The target is a bacterial CRISPR-associated protein, possibly a single domain of it: MVRQVYSEMERCHSNKNTTWFVTRHAGAQEWAFDEGLKVDQVVDHLDTDEVKKGDIVIGSLPVNMVASLNEKGVRYFHLILQIPREMRGKHLSADRMRSFGARIEEYVVVKRTKKIVDNDINENFAR

The starting binder is a nanobody: EVQLVESGGGVVQPGGSLRLSCVASRINFSKLSMAWYRQTPGNQRDWLATISIRGRTFYADSVKGRFTVSRDNAKNTVYLQMNSLRPEDTALYYCRDGLFGYWGQGTLVTVSS

Predicted structure:
Amino acid sequence: MVRQVYSEMERCHSNKNTTWFVTRHAGAQEWAFDEGLKVDQVVDHLDTDEVKKGDIVIGSLPVNMVASLNEKGVRYFHLILQIPREMRGKHLSADRMRSFGARIEEYVVVKRTKKIVDNDINENFAR
Amino acid sequence: EVQLVESGGGVVQPGGSLRLSCVASRINFSKLSMAWYRQTPGNQRDWLATISIRGRTFYADSVKGRFTVSRDNAKNTVYLQMNSLRPEDTALYYCRDGLFGYWGQGTLVTVSS
Repeated sequence: MVRQVYSEMERCHSNKNTTWFVTRHAGAQEWAFDEGLKVDQVVDHLDTDEVKKGDIVIGSLPVNMVASLNEKGVRYFHLILQIPREMRGKHLSADRMRSFGARIEEYVVVKRTKKIVDNDINENFAR
Repeated sequence: EVQLVESGGGVVQPGGSLRLSCVASRINFSKLSMAWYRQTPGNQRDWLATISIRGRTFYADSVKGRFTVSRDNAKNTVYLQMNSLRPEDTALYYCRDGLFGYWGQGTLVTVSS
């Protein structure tokens, strides 16, 4: 038996790895508990220096931060919510997270790196 | 890969009852909450009910007291018992896992005299 991959619907806690939930929603811990997610840390702001290879991050991070985490061997799961306009900026309860269709999807983000010379970038963005 | 299949929809008179089923495959069903939604034409899918991995149930106000969600982990199946049905319950009914958000294809319920 090996650690179960997240996509196999079994959450195996590694003794070496931390699962981070980066969220400001008041109901996030209750929602995670009811969904069977085993979360070690719930933070409203992630310090990427504290996140180590093999860790898991759940949240709504900017793509550049996700790329950096992926580069250091961290798995990223994006929290998706269909938040109505009138509820934007509010801290959601677990029931509100359910009603707004809370789910997670795993993403890998890769920064495109090219050797850019002035002529090449000018051709792409000359407007 | 993940497959959710709803069944049990049909035509029923107002005040009647209907039981929907949703069978899951290629998923660790016992480790997932399961939910029911419904959709009328031109509208978003409305959340109705959720049952957690531990059997806790949650309901939208519009169906509280009339609908009951339950699960049978041995059969990888979630159920929606719908009682005291009204014409406004006419919709396409979907099941969904609560964590990853995979949808079934839906089963149609029509409440009419």

Numbering is sequential along each chain, with no antibody scheme applied. The site joins the target's helical residues W31, F33, D34, E35, D95, R98 and S99, strand residues F77, R103 and I104, and loop residues G36, L37, G101 and A102. Every structure and effect here is predicted, and none rests on measurement.

How would D97E/G98S change the interaction with the target? It is predicted to strengthen it, and this variant becomes the current lead. In CDR3, position 97 makes no steady contact before or after, and serine at 98, like glycine, only grazes the target. The binder's S33 adds packing on target E35, while its R96 loses a hydrogen bond to target A102. These shifts do not clearly explain the gain.

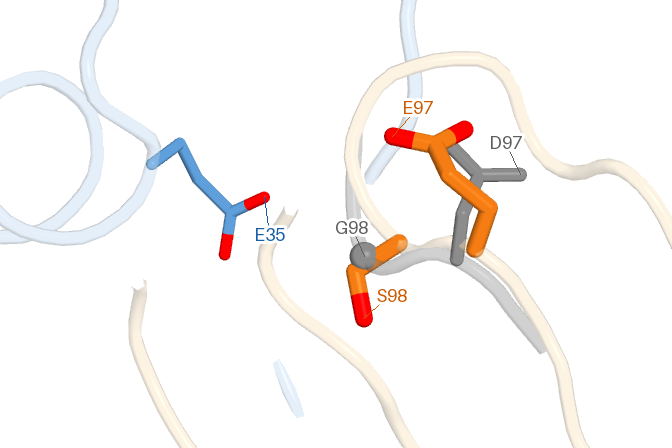
D97E/G98S near target E35, with old side chains gray, new ones orange and target residues blue. The close-ups each come from a single predicted structure, whose polar contacts are dashed; a bond that most other predictions lack is treated as absent in the text.

Would S33A/R56S/S98A likely compromise the binder's hold? Yes, severely, and no reliable pose emerges. The mutations remove two hydroxyls, including the one at CDR1 position 33 that bonds to target E35, and the CDR2 arginine that pairs with target E30 and D34. The acidic helix probably needs such polar partners.

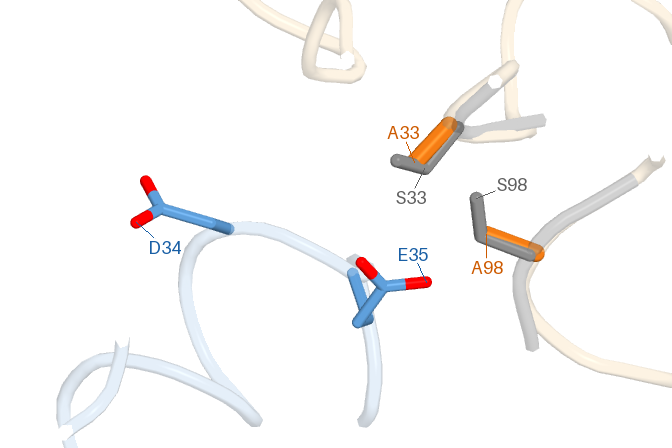
S33A and S98A on the earlier pose, beside target D34 and E35.

Which way does N28I/R54S move binding? Downward, in the prediction. I28 in CDR1 merely brushes target R3, where asparagine had no steady partner. In CDR2, serine gives up R54's packing and backbone hydrogen bond with target F33. That loss may matter, but this step cannot separate the two mutations.

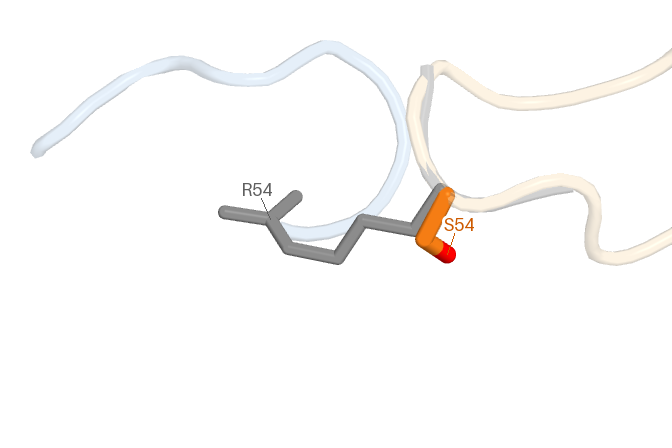
R54S, with the old binder laid onto the new pose and no target residue near enough to draw.

Would S52T/F58I/L99R be preferred over the current lead? No, the lead is expected to bind far better, and the variant cannot be placed with confidence. In CDR2, S52 rested on target D34, and F58 on target D34 and R98. CDR3's L99 sat against target W31, L37 and I104, a hydrophobic patch that plausibly resists arginine's charge.

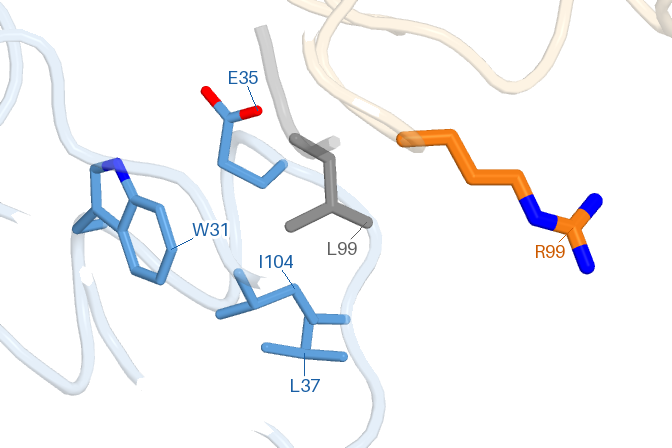
L99R on the earlier pose, among target W31, E35, L37 and I104.

Is predicted binding worse or better with S52I/R56N? Much worse. Isoleucine at 52 still packs on target D34, but the short, neutral asparagine loses R56's salt bridges to target E30 and D34. The binder's R54 picks up a bridge to D34, apparently without making up the difference.

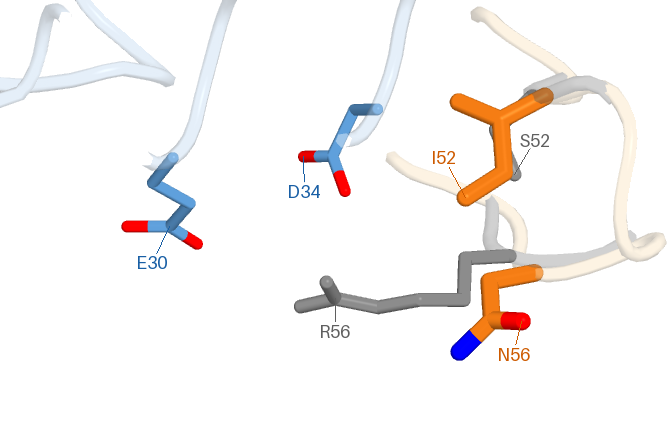
S52I/R56N beside target E30 and D34.

How would I53Y/R54A/R96P alter the interaction? It is predicted to weaken it greatly, leaving no trustworthy pose. The mutations replace CDR2 side chains that touched target G36 and F33, and the CDR3 arginine that bonded to the backbone of target G101. Proline cannot donate that hydrogen bond and may also distort the loop.

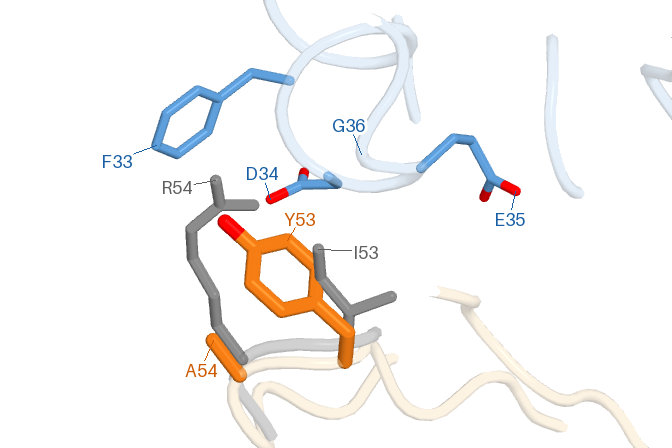
I53Y and R54A on the earlier pose, near target F33 through G36.

Would K31I/L32A/L99I likely loosen the hold? Unlikely; it would probably tighten, and this variant becomes the current lead. Neither new CDR1 residue makes steady contact. I99 keeps leucine's packing on target L37 and I104 and its backbone bond with I104, while trading packing on target W31 and a backbone bond to E35 for packing on E35.

Elsewhere, framework Y37 bonds to the backbone of target R98, R96 regains target A102, and W47 shifts from target S99 to D95, while the binder's T50 and S52 lose packing. The binder may be seated better, though no single mutation can take the credit.

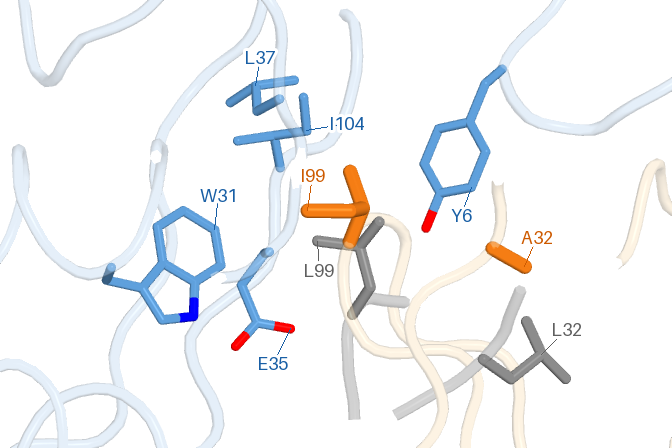
L99I and L32A with target Y6, W31, E35, L37 and I104.

In which direction does I53S/R54S shift binding? Upward, by prediction, so both serines join the current lead. The old CDR2 side chains were by now only skimming target F33, E35 and G36, and the serines make no steady contact. Shedding idle bulk may help, but no new contact explains it. R54S also appeared in an earlier losing variant, so its effect may depend on its surroundings.

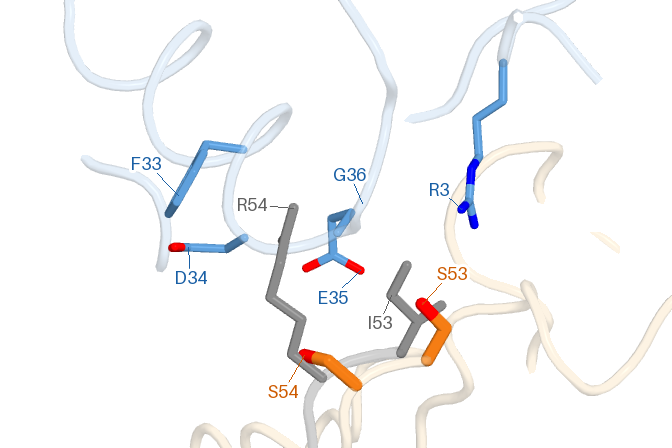
I53S/R54S near target R3 and F33 through G36.

Would F58H/R96M be favored over the current lead? No, the lead is predicted to bind better. Histidine keeps the packing on target R98 but not on D34. Methionine packs on target R103 and removes a nearby like charge, yet forfeits arginine's hydrogen bonds to the backbone of target G101 and A102. Those bonds seem worth the repulsion.

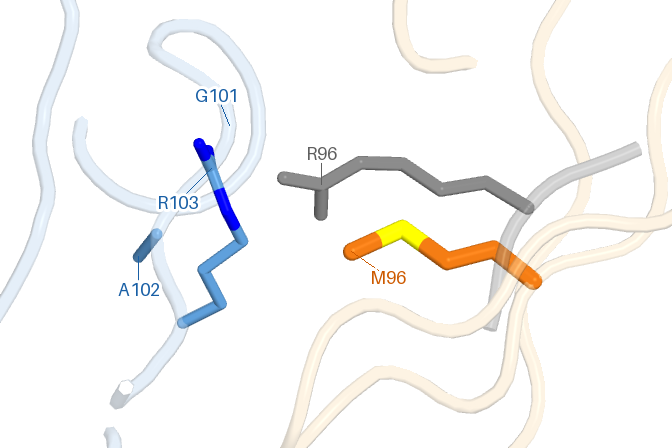
R96M beside target G101, A102 and R103.

Is modelled binding worse or better with R56K/F100M/G101S? Far worse. Lysine keeps the charge but loses the salt bridge to target D34, suggesting that arginine's reach and shape matter. In CDR3, M100 keeps target I104 but exchanges F77 for V2 and V5. New packing by S101 on target R103, I99 on target W31 and Y102 on target V2 does not compensate.

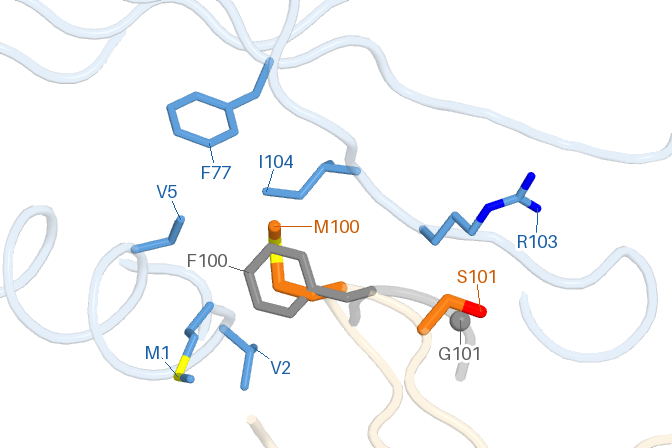
F100M and G101S with target V2, V5, F77, R103 and I104.

What would F58L/S98A/G101L do to the interaction? It is expected to weaken it sharply, with no dependable pose. The binder's S98 hydrogen-bonds to target E35 in the current lead, which alanine's side chain cannot do. Position 58 also loses the ring lying on target D34 and R98, and leucine at 101 may crowd target R103, which glycine barely reached.

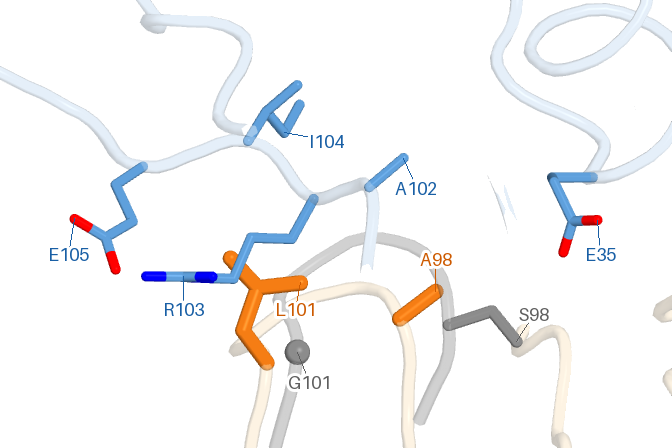
S98A and G101L on the earlier pose, near target E35 and A102 through E105.

Would I31W/R96L/I99E likely compromise the hold? Yes, drastically, and the binder finds no convincing placement. I31 had no steady partner, but leucine removes R96's bonds to the target backbone. Glutamate at 99 would put a negative charge against target L37 and I104 and beside E35, a probable mismatch on both counts.

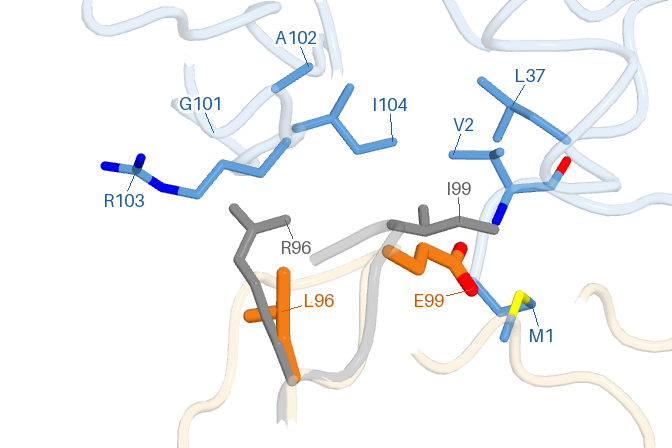
I99E and R96L on the earlier pose, near target L37 and G101 through I104.

Which way does I31G/R56I take binding? Steeply downward, as computed. Glycine only grazes target Y6, and isoleucine at 56 loses the salt bridge to target D34. The binder's I99 gains target Y6, while its F100 leaves target F77. The missing bridge is a likely cause, in line with the other replacements of R56.

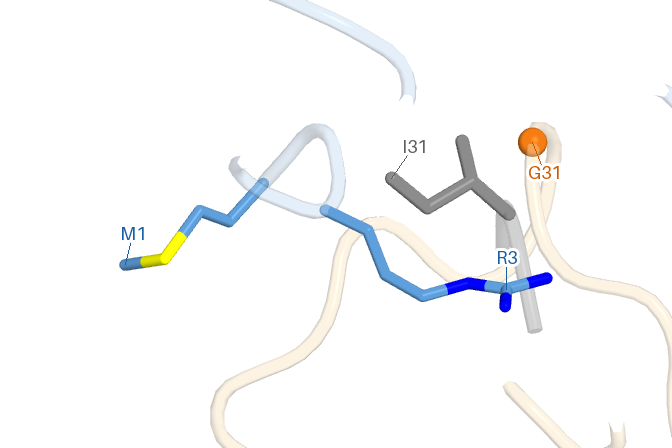
I31G near target M1 and R3.

Would I31V/R96Y be preferred over the current lead? No, the lead is predicted to bind much better. Valine adds packing on target Y6 and E10, but tyrosine barely reaches the target's G101 and A102, where arginine made hydrogen bonds. Peripheral packing appears a poor substitute for them.

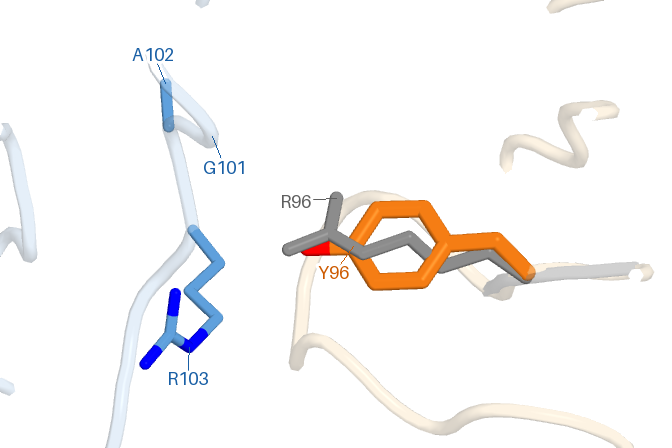
R96Y beside target G101, A102 and R103, with the old binder laid onto the new pose.

Is expected binding worse or better with T50I/R96G? Worse. In CDR2, isoleucine packs on target E35 and R98, which threonine only brushed, but glycine gives up all of R96's contacts. The binder's Y37 also loses its bond to target R98, and W47 its packing on target D95, so the framework may sit less snugly.

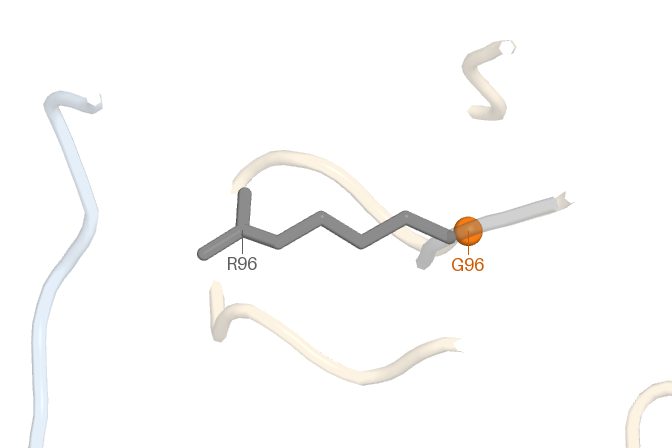
R96G, with the old binder laid onto the new pose and no target residue within drawing range.

How would F58Y/I99M change the interaction? It is predicted to weaken it substantially. Tyrosine keeps the ring's packing and adds a hydrogen bond to target D34, while methionine keeps isoleucine's contacts and adds target W31. The one loss is the bond from the binder's S98 to target E35, so the contacts scarcely explain so large a drop.

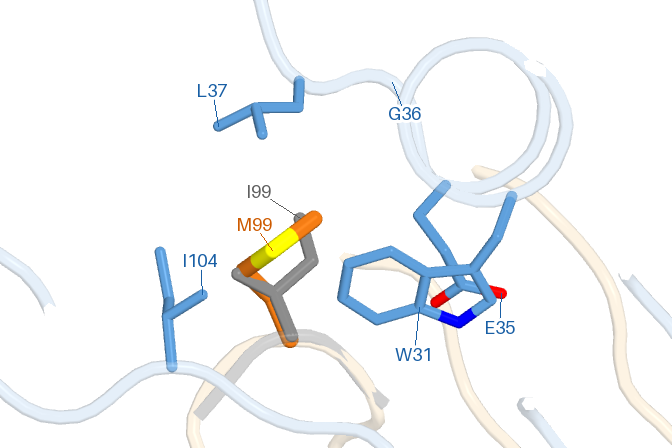
I99M among target W31, E35, G36, L37 and I104.

Would I31T/S33R/I99D likely undermine the hold? Yes, badly, with no credible pose. Position 31 had no steady contact to lose. Arginine could complement target E35 in charge, but may be too large for the place where S33 bonds to it. Aspartate at 99 again brings charge to the target's hydrophobic L37 and I104.

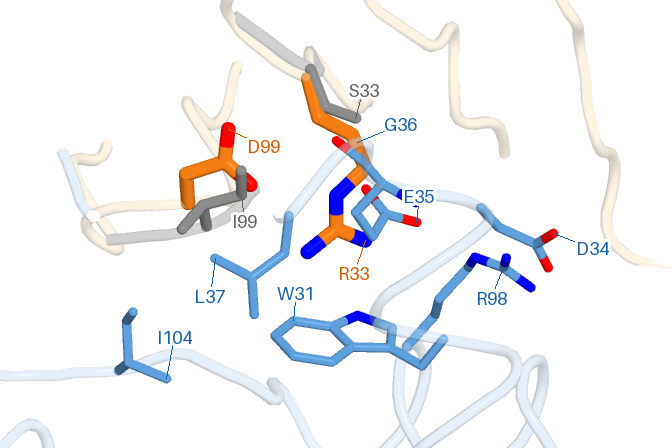
I99D and S33R on the earlier pose, near target W31, D34, E35, L37 and I104.

The best design overall carries K31I/L32A/I53S/R54S/D97E/G98S/L99I. It is predicted to bind far better than the starting nanobody, with a confidently modelled interface: EVQLVESGGGVVQPGGSLRLSCVASRINFSIASMAWYRQTPGNQRDWLATISSSGRTFYADSVKGRFTVSRDNAKNTVYLQMNSLRPEDTALYYCRESIFGYWGQGTLVTVSS

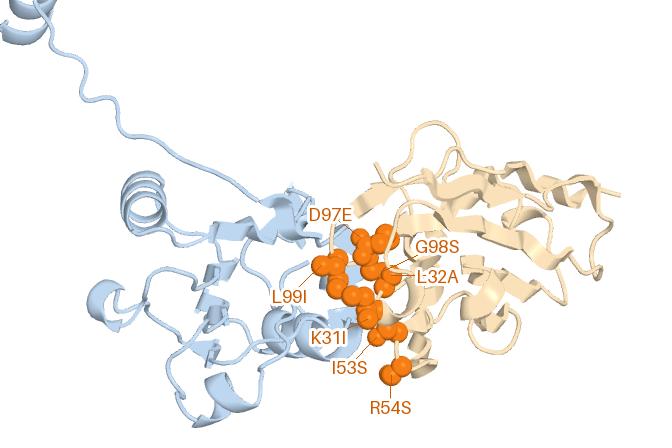
The final complex, with the target pale blue, the binder pale orange and side chains changed from the start as orange spheres.

Because mutations always came in groups, the preferences at each position are inferences. Against the target's acidic helix, the predictions favor small hydroxyl side chains at binder positions 33 and 98 for E35, and arginine at 56 for D34. They favor arginine at 96 to bond with the backbone of target G101 and A102, despite the nearby R103. The hydrophobic patch suits a branched aliphatic residue at 99, on target L37 and I104, and phenylalanine at 100, on target F77 and I104. Around target R98, the binder's aromatic Y37, W47 and F58 complete the interface, while its positions 53 and 54 can be small.

The predictions disfavor charge at binder position 99, replacing R56 or R96, removing the hydroxyls facing target E35, and changing F58. Added packing does not rescue any variant here that gives up one of these polar links.